A proline, set where a strand gives way to a loop, marks the site addressed here on the haemin-degrading HemS/ChuX domain-containing protein of Kushneria marisflavi. Nearby lie a partly hydrophobic helix and an N-terminal stretch rich in histidine and arginine. All structures and outcomes described here were computed, and no affinity was measured.

The target sequence was: MSHHRLRRVEANRAVAGHFSTALPRERFVMALAGACRRTQPTRASLIHAGGAHHHRARFKHFHQGRCNALRLESDHLTLSLDSSALHEVWQVVRPGPDGLATSLEAFDASGEMMLALDLAERG

The starting design, an 86-residue helical minibinder, was: NKRKRAVNIVRGFTKSAEELLDEAERTGDTEAAMDLIYEAQTLLMIVALFLKKLRGDNSPEIRRLRRNYARVRAQLTAVTARVRAR

Predicted structure:
């Protein structure tokens, strides 16, 4: 019997109403814009089967460009997303360095993570 | 089948958490190792939720799942302590 690893989006669906909540896609775009209003660094993560990238940055600019481009910028980092690929958004409670943290996780139609964005403290 | 789905989630996520903890122990970068530990902890929180839904089921299969969860939960504690001591 082959060993099968459950994807993150499958985990979110499995615990909907407990540790995760499905949200309208617009809430992720609003969260990107909101991150630029924070004085504290925001953790942005890209987690996929082949690896994970975690960045902690004070994001200063959010742009909605041509061809559905969404851009989130700090002094040292630019994150770019294709908003047309945005399929599912989940608010998720998970452990972190300061205890339980709330984040928004965005997924494409194939169920692969596009970006996770930690929300401030109590969300 | 609700029971079958819960059993599959418990078994699969417990195994995934164990694999993440094994990887965290092999990961020299403390921050990266702690990220793996937090992910394993998230999976075990989900497992605990589904084991709670199976409360009252005393079959040998469910008892094995509970024992396996307890073993990996102990591993989480031990690996966390070792990684933080770095």
């Amino acid at each position: 019997m082959s060993h099968h690893r459950l994807r993150r989006v499958e985990a979110n669906r499995a615990v909907a109403g407990h540790f995760s909540t499905a949200l309208p896609r617009e809430r992720f775009v609003m969260a990107l814009a909101g991150a630029c209003r924070r004085t504290q660094p925001t953790r942005a993560s890209l987690i996929h089967a082949g690896g994970a990238h975690h960045h902690r940055a004070r994001f200063k600019h959010f742009h909605q460009g041509r061809c559905n481009a969404l851009r989130l910028e700090s002094d040292h980092l630019t994150l770019s997303l294709d908003s047309s690929a945005l399929h599912e958004v989940w608010q998720v409670v998970r452990p972190g360095p300061d205890g339980l943290a709330t984040s928004l996780e965005a997924f494409d139609a194939s169920g692969e993570m596009m970006l996770a964005l930690d929300l401030a403290e109590r969300g | 089948n609700k029971r079958k789905r819960a059993v599959n989630i418990v078994r699969g996520f417990t195994k995934s958490a164990e694999e993440l903890l094994d990887e965290a122990e092999r990961t020299g970068d403390t921050e990266a190792a702690m990220d793996l530990i937090y992910e394993a902890q998230t999976l075990l929180m989900i497992v605990a939720l589904f084991l709670k839904k199976l409360r009252g089921d005393n079959s040998p299969e469910i008892r094995r799942l509970r024992r396996n969860y307890a073993r990996v939960r102990a591993q989480l504690t031990a690996v966390t302590a070792r990684v933080r001591a770095r």

Substitutions always refer to the binder, and each variant was built on and compared with the incumbent, the best design up to that point.

The first variant, Q41I+M45Y, altered the second helix, where Q41 lay against target P95 and M45 sat among target F19, P95 and L100. The predicted result was a large loss of binding. No reliable bound arrangement emerged; a rigid tyrosine may fit poorly where flexible methionine had served, although Q41I could equally have contributed.

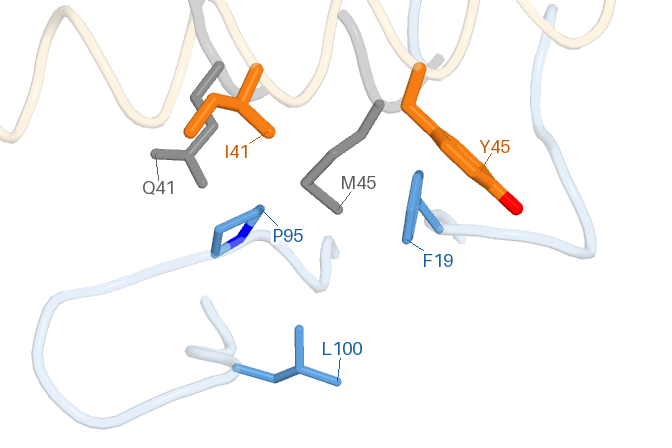
Q41I+M45Y near target F19, P95 and L100, with old side chains gray, new ones orange and target residues blue. In every panel, a dashed line is a polar contact in that particular model; only those that persist from model to model count as bonds in the text.

Y38E+E39L replaced a tyrosine covering target P95, G96 and P97 and a glutamate paired with target R8. Computed affinity fell sharply. The binder could not be placed with confidence, plausibly because the pair put charge against a nonpolar loop while removing the partner of an arginine.

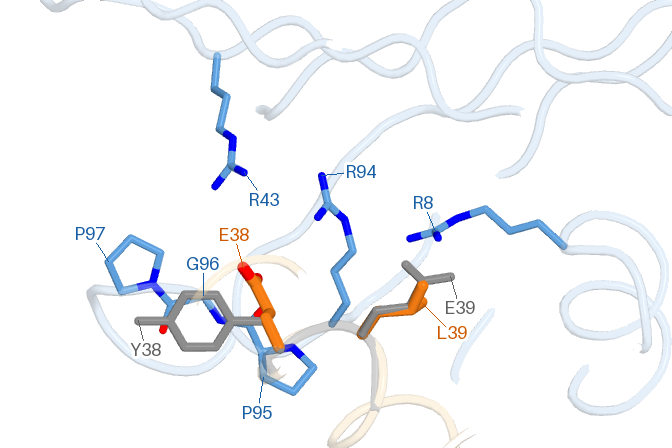
Y38E+E39L laid onto the earlier pose, near target R8 and P95–P97.

In L20Y+T42S, the first-helix residue L20 had made no stable contact, while T42 had rested on target R94. The pair strengthened the modelled interaction and became the incumbent. Y20 grazed target R5 and S42 met target P95. A longer reach at one position and less bulk at the other may both have helped.

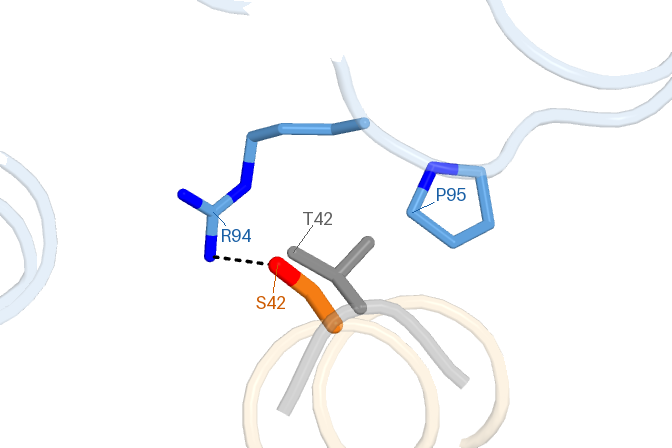
T42S beside target R94 and P95.

E39K+L43M changed the glutamate, now bridging target R8 and R94 and touching target I47, together with a leucine that lacked a steady partner. It was predicted to be highly detrimental. No dependable complex formed, and repulsion between lysine and the two arginines was the likeliest cause.

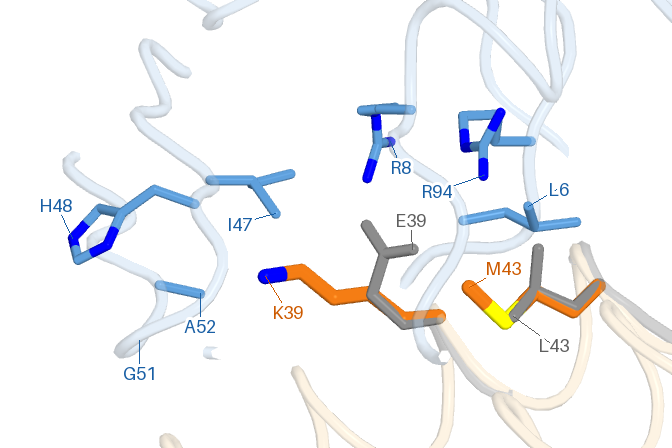
E39K+L43M laid onto the earlier pose, near target L6, R8 and R94.

F13M+S16D acted on the first helix, where F13 contacted target L6 and A11, and S16 brushed target R5. The prediction was essentially no change, and the incumbent stayed. M13 kept both hydrophobic contacts and D16 formed a salt bridge with target R5, whose benefit may have been offset by the cost of shedding water.

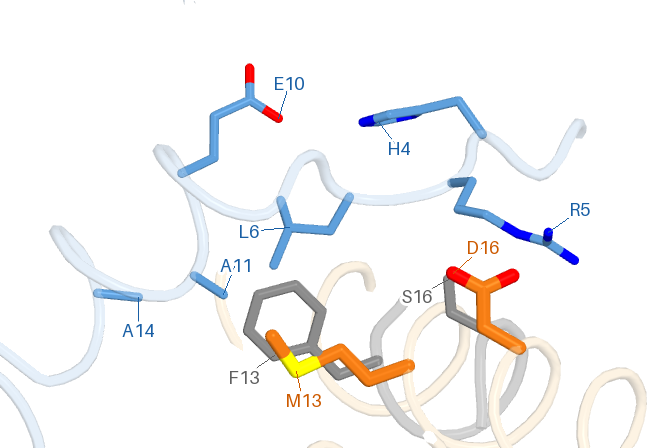
F13M+S16D near target R5, L6 and A11.

K15R+F50M exchanged a lysine then without a stable contact and a phenylalanine lying on target A14. Computed affinity was about the same, and neither substitution was kept. R15 found no partner and M50 only skimmed target A14, suggesting some latitude for substitutions that preserved chemical character.

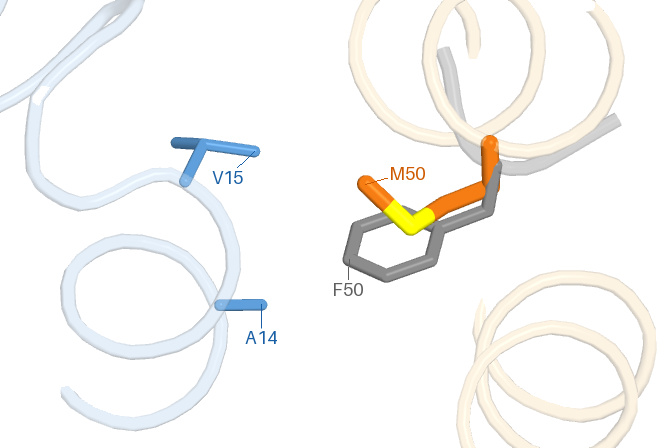
F50M beside target A14 and V15.

Y38H+Q41N altered two residues facing the proline loop, Y38 along target P95–P97 and Q41 on target P95. The modelled interaction weakened greatly. No convincing pose remained, perhaps because the smaller, polar replacements covered this nonpolar surface poorly.

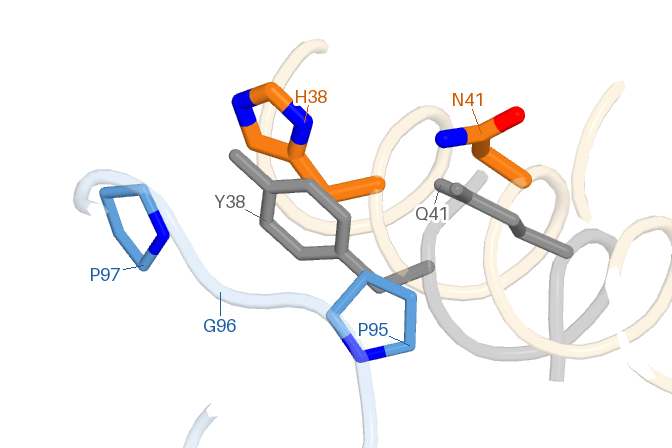
Y38H+Q41N beside target P95, G96 and P97.

M45H+I46Q replaced the methionine touching target F19 and P95 and the isoleucine touching target A11 and V15. This was predicted to be severely detrimental. The binder had no well-defined placement, consistent with the cost of burying polar groups in a hydrophobic patch.

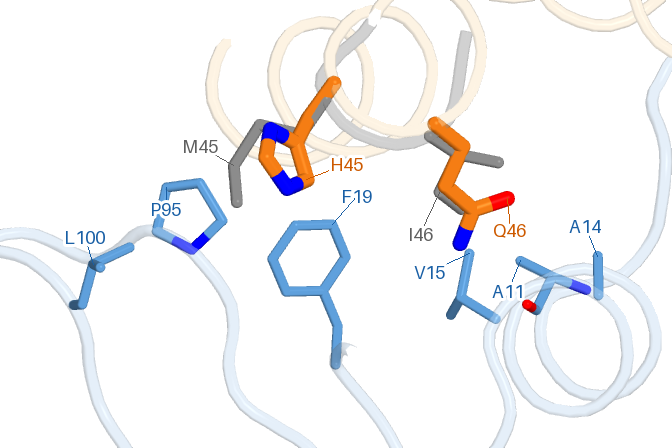
M45H+I46Q laid onto the earlier pose, near target A11, V15, F19 and P95.

Y20W+M45S enlarged the residue grazing target R5 and shortened the one reaching target F19 and P95. The calculation returned a loss of binding. The pose was uncertain; serine probably left the hydrophobic patch unfilled, but the effect of tryptophan could not be separated.

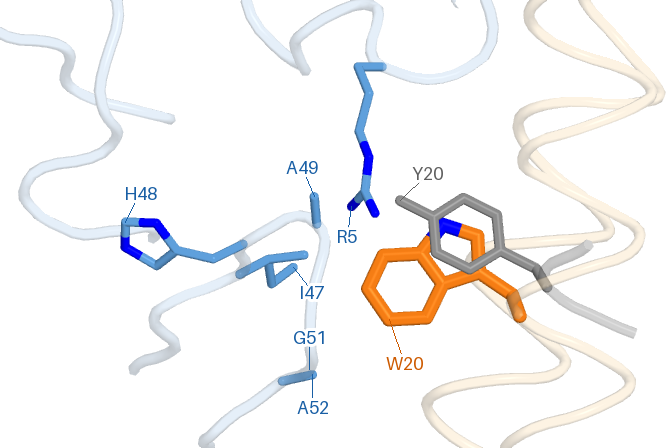
Y20W near target R5, I47 and H48.

Y20S+M45Y changed the same two contacts in the opposite directions of size. Predicted affinity dropped steeply. Again no pose was trustworthy. Every replacement of M45 had accompanied a loss, suggesting a need for a flexible, nonpolar side chain, although none had been tested alone.

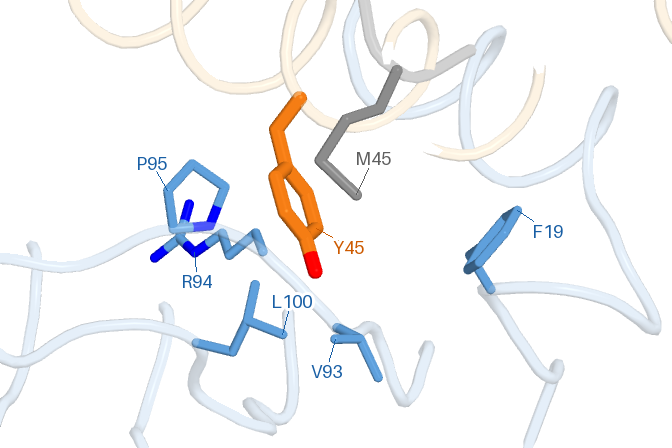
M45Y near target F19, P95 and L100.

In L43H+L49F, L43 had no steady contact and L49 touched only target H18. The pair greatly strengthened the modelled interaction and was carried forward. H43 reached target L6, and F49 spanned target H18 and F19, where its broader ring probably covered the aromatic surface better. In the first helix, F13 gained target A14, S16 gained target L6, and E19 traded its salt bridge with target R5 for a hydrogen bond to that residue's backbone. The benefit may therefore have involved reseating of the binder, and belonged to the pair jointly.

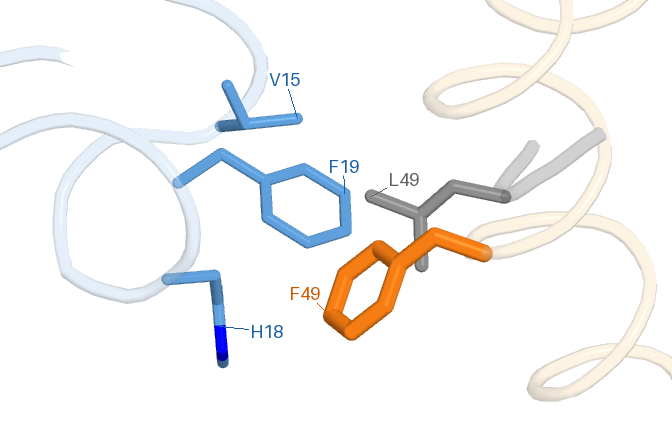
L49F near target V15, H18 and F19.

Y20E+S42Y followed, with Y20 now lying on target R5 and hydrogen-bonding to the backbone of target L6, and S42 bonding to target R94 beside P95. It was predicted to be detrimental. Y42 touched target R8, V92, R94 and P95 and bonded to target N12, but E20 scarcely reached target R5, and binder S16 lost its hold on target L6. The added bulk apparently did not compensate for a looser first helix.

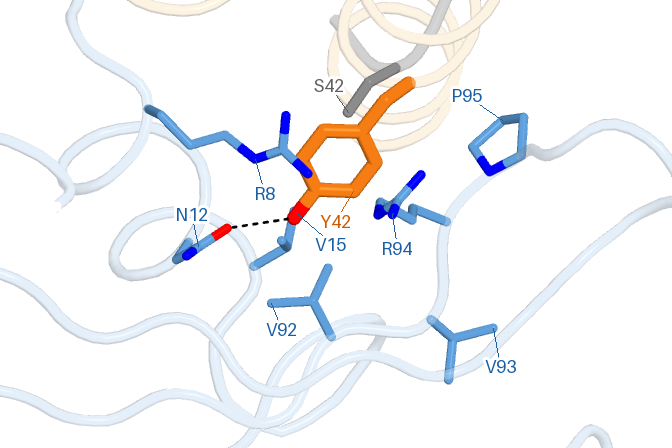
S42Y among target R8, N12, V92, R94 and P95.

Y20L+S42T restored the starting residues at those positions, giving up the tyrosine at target R5 and L6 and the serine at target R94 and P95. The predicted outcome was a large loss. L20 made no lasting contact, T42 returned to lying on target R94, and binder S16 separated from target R5 and L6. This reinforced the value of Y20 and S42 together without distinguishing between them.

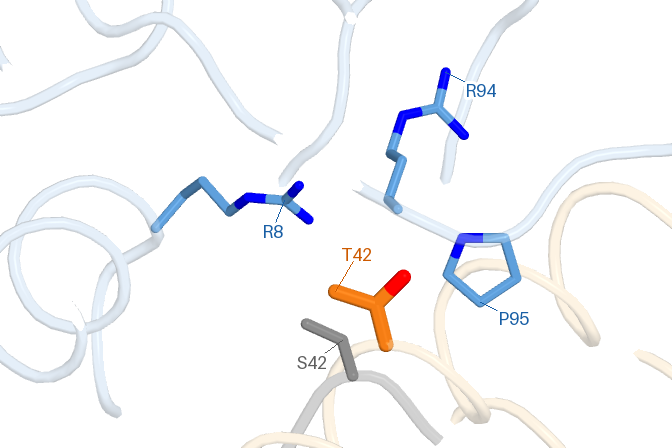
S42T near target R8, R94 and P95.

K4R+Y38L changed a first-helix lysine with no stable contact and the tyrosine covering target P95–P97. Computed affinity rose, and the variant became the incumbent. R4 also lacked a steady partner, L38 touched only target G96, and binder E19 gained a hydrogen bond to target H4. The contacts did not readily explain the gain, though leucine, unlike the glutamate and histidine tried earlier, kept position 38 hydrophobic.

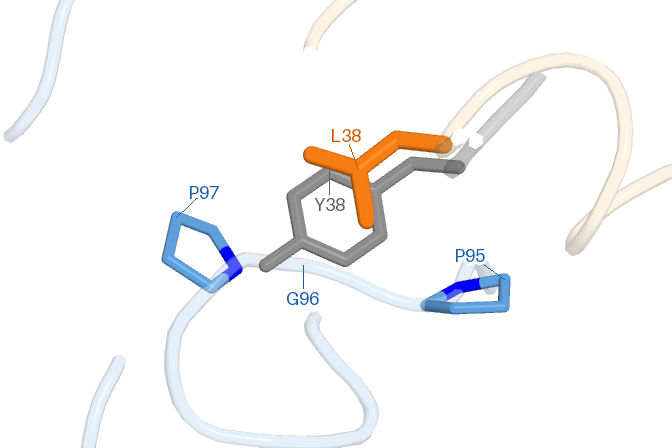
Y38L beside target P95, G96 and P97.

S16N+E19F replaced two residues holding the target's N-terminal stretch: S16 lay along R5 and L6, E19 along S2 and H4, and both made backbone hydrogen bonds. The modelled interaction became much weaker. The pose shifted, bringing N16 to target A49 and binder F19 to target G50. Phenylalanine could not reproduce the glutamate's hydrogen bonds, and asparagine may have been too large for the serine's place.

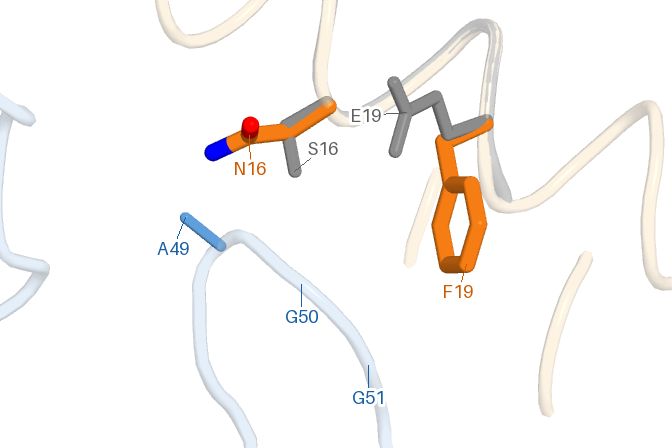
S16N+E19F near target A49, G50 and G51, with the old binder laid onto the new pose.

K15E+F50H altered a lysine now resting on target H4 and a phenylalanine lightly touching target V15. It was predicted to be strongly detrimental. H50 bonded to the backbone of target A14, but E15 had no steady partner and binder E19 lost its bond to target H4. Either charge reversal or a polar ring beside the hydrophobic helix could have been responsible.

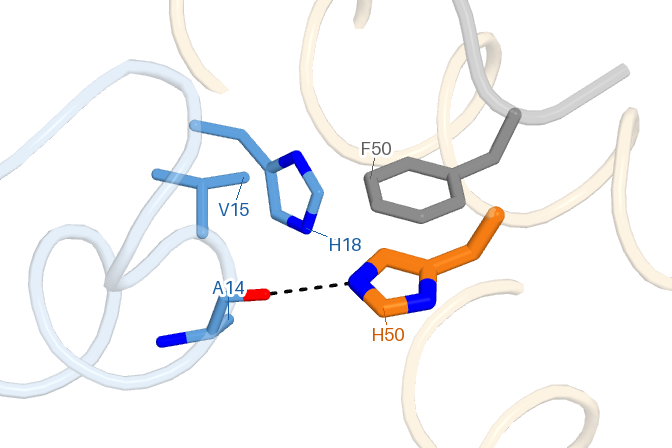
F50H near target A14, V15 and H18.

K15E+I46V combined the same charge reversal beside target H4 with shortening of the isoleucine on target V15. Predicted binding was about unchanged, so the incumbent was retained. E15 hydrogen-bonded to target H4, and V46 preserved the contact with target V15. Tolerance of K15E here pointed to F50H as the likelier source of the preceding loss.

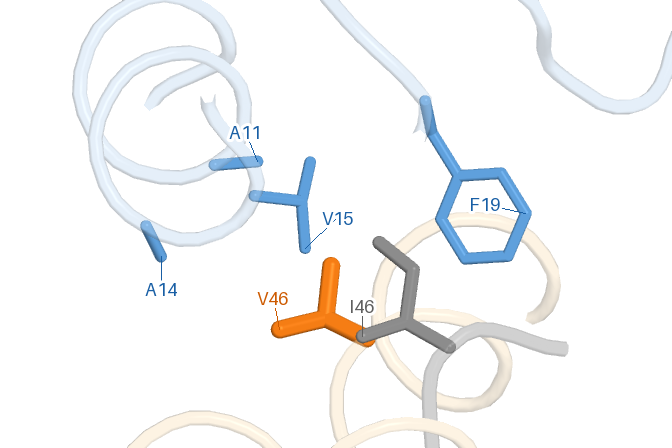
I46V near target A11, V15 and F19.

The best design overall carried K4R+L20Y+Y38L+T42S+L43H+L49F. It had a confidently modelled interface and was predicted to bind far better than the starting design.

Its sequence was: NKRRRAVNIVRGFTKSAEEYLDEAERTGDTEAAMDLILEAQSHLMIVAFFLKKLRGDNSPEIRRLRRNYARVRAQLTAVTARVRAR

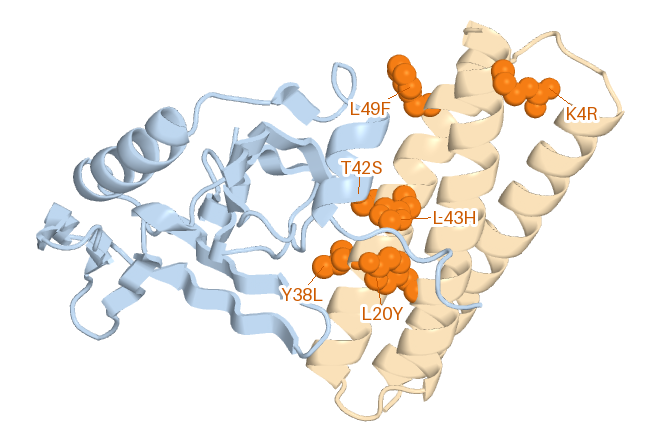
The final complex, with the target pale blue, the binder pale orange and side chains differing from the start as orange spheres.

Taken together, the predictions favored a hydrophobic second-helix face against target V15, H18, F19 and P95, with flexible methionine at binder position 45, isoleucine or valine at 46, an aromatic ring at 49 and a nonpolar residue at 50. Along the target's proline loop they favored leucine at 38, retention of Q41 and a small serine at 42, while an acidic residue at 39 suited target R8 and R94. The target's N-terminal stretch was best served by binder S16, E19 and Y20 hydrogen-bonding to its backbone, with H43 and a hydrophobic residue at 13 against target L6.

The predictions disfavored polar groups in the hydrophobic patch, loss or reversal of the charge at 39, bulk at 42 and removal of the first helix's hydrogen bonds. Because all substitutions were made in pairs, these preferences remained inferences about individual positions.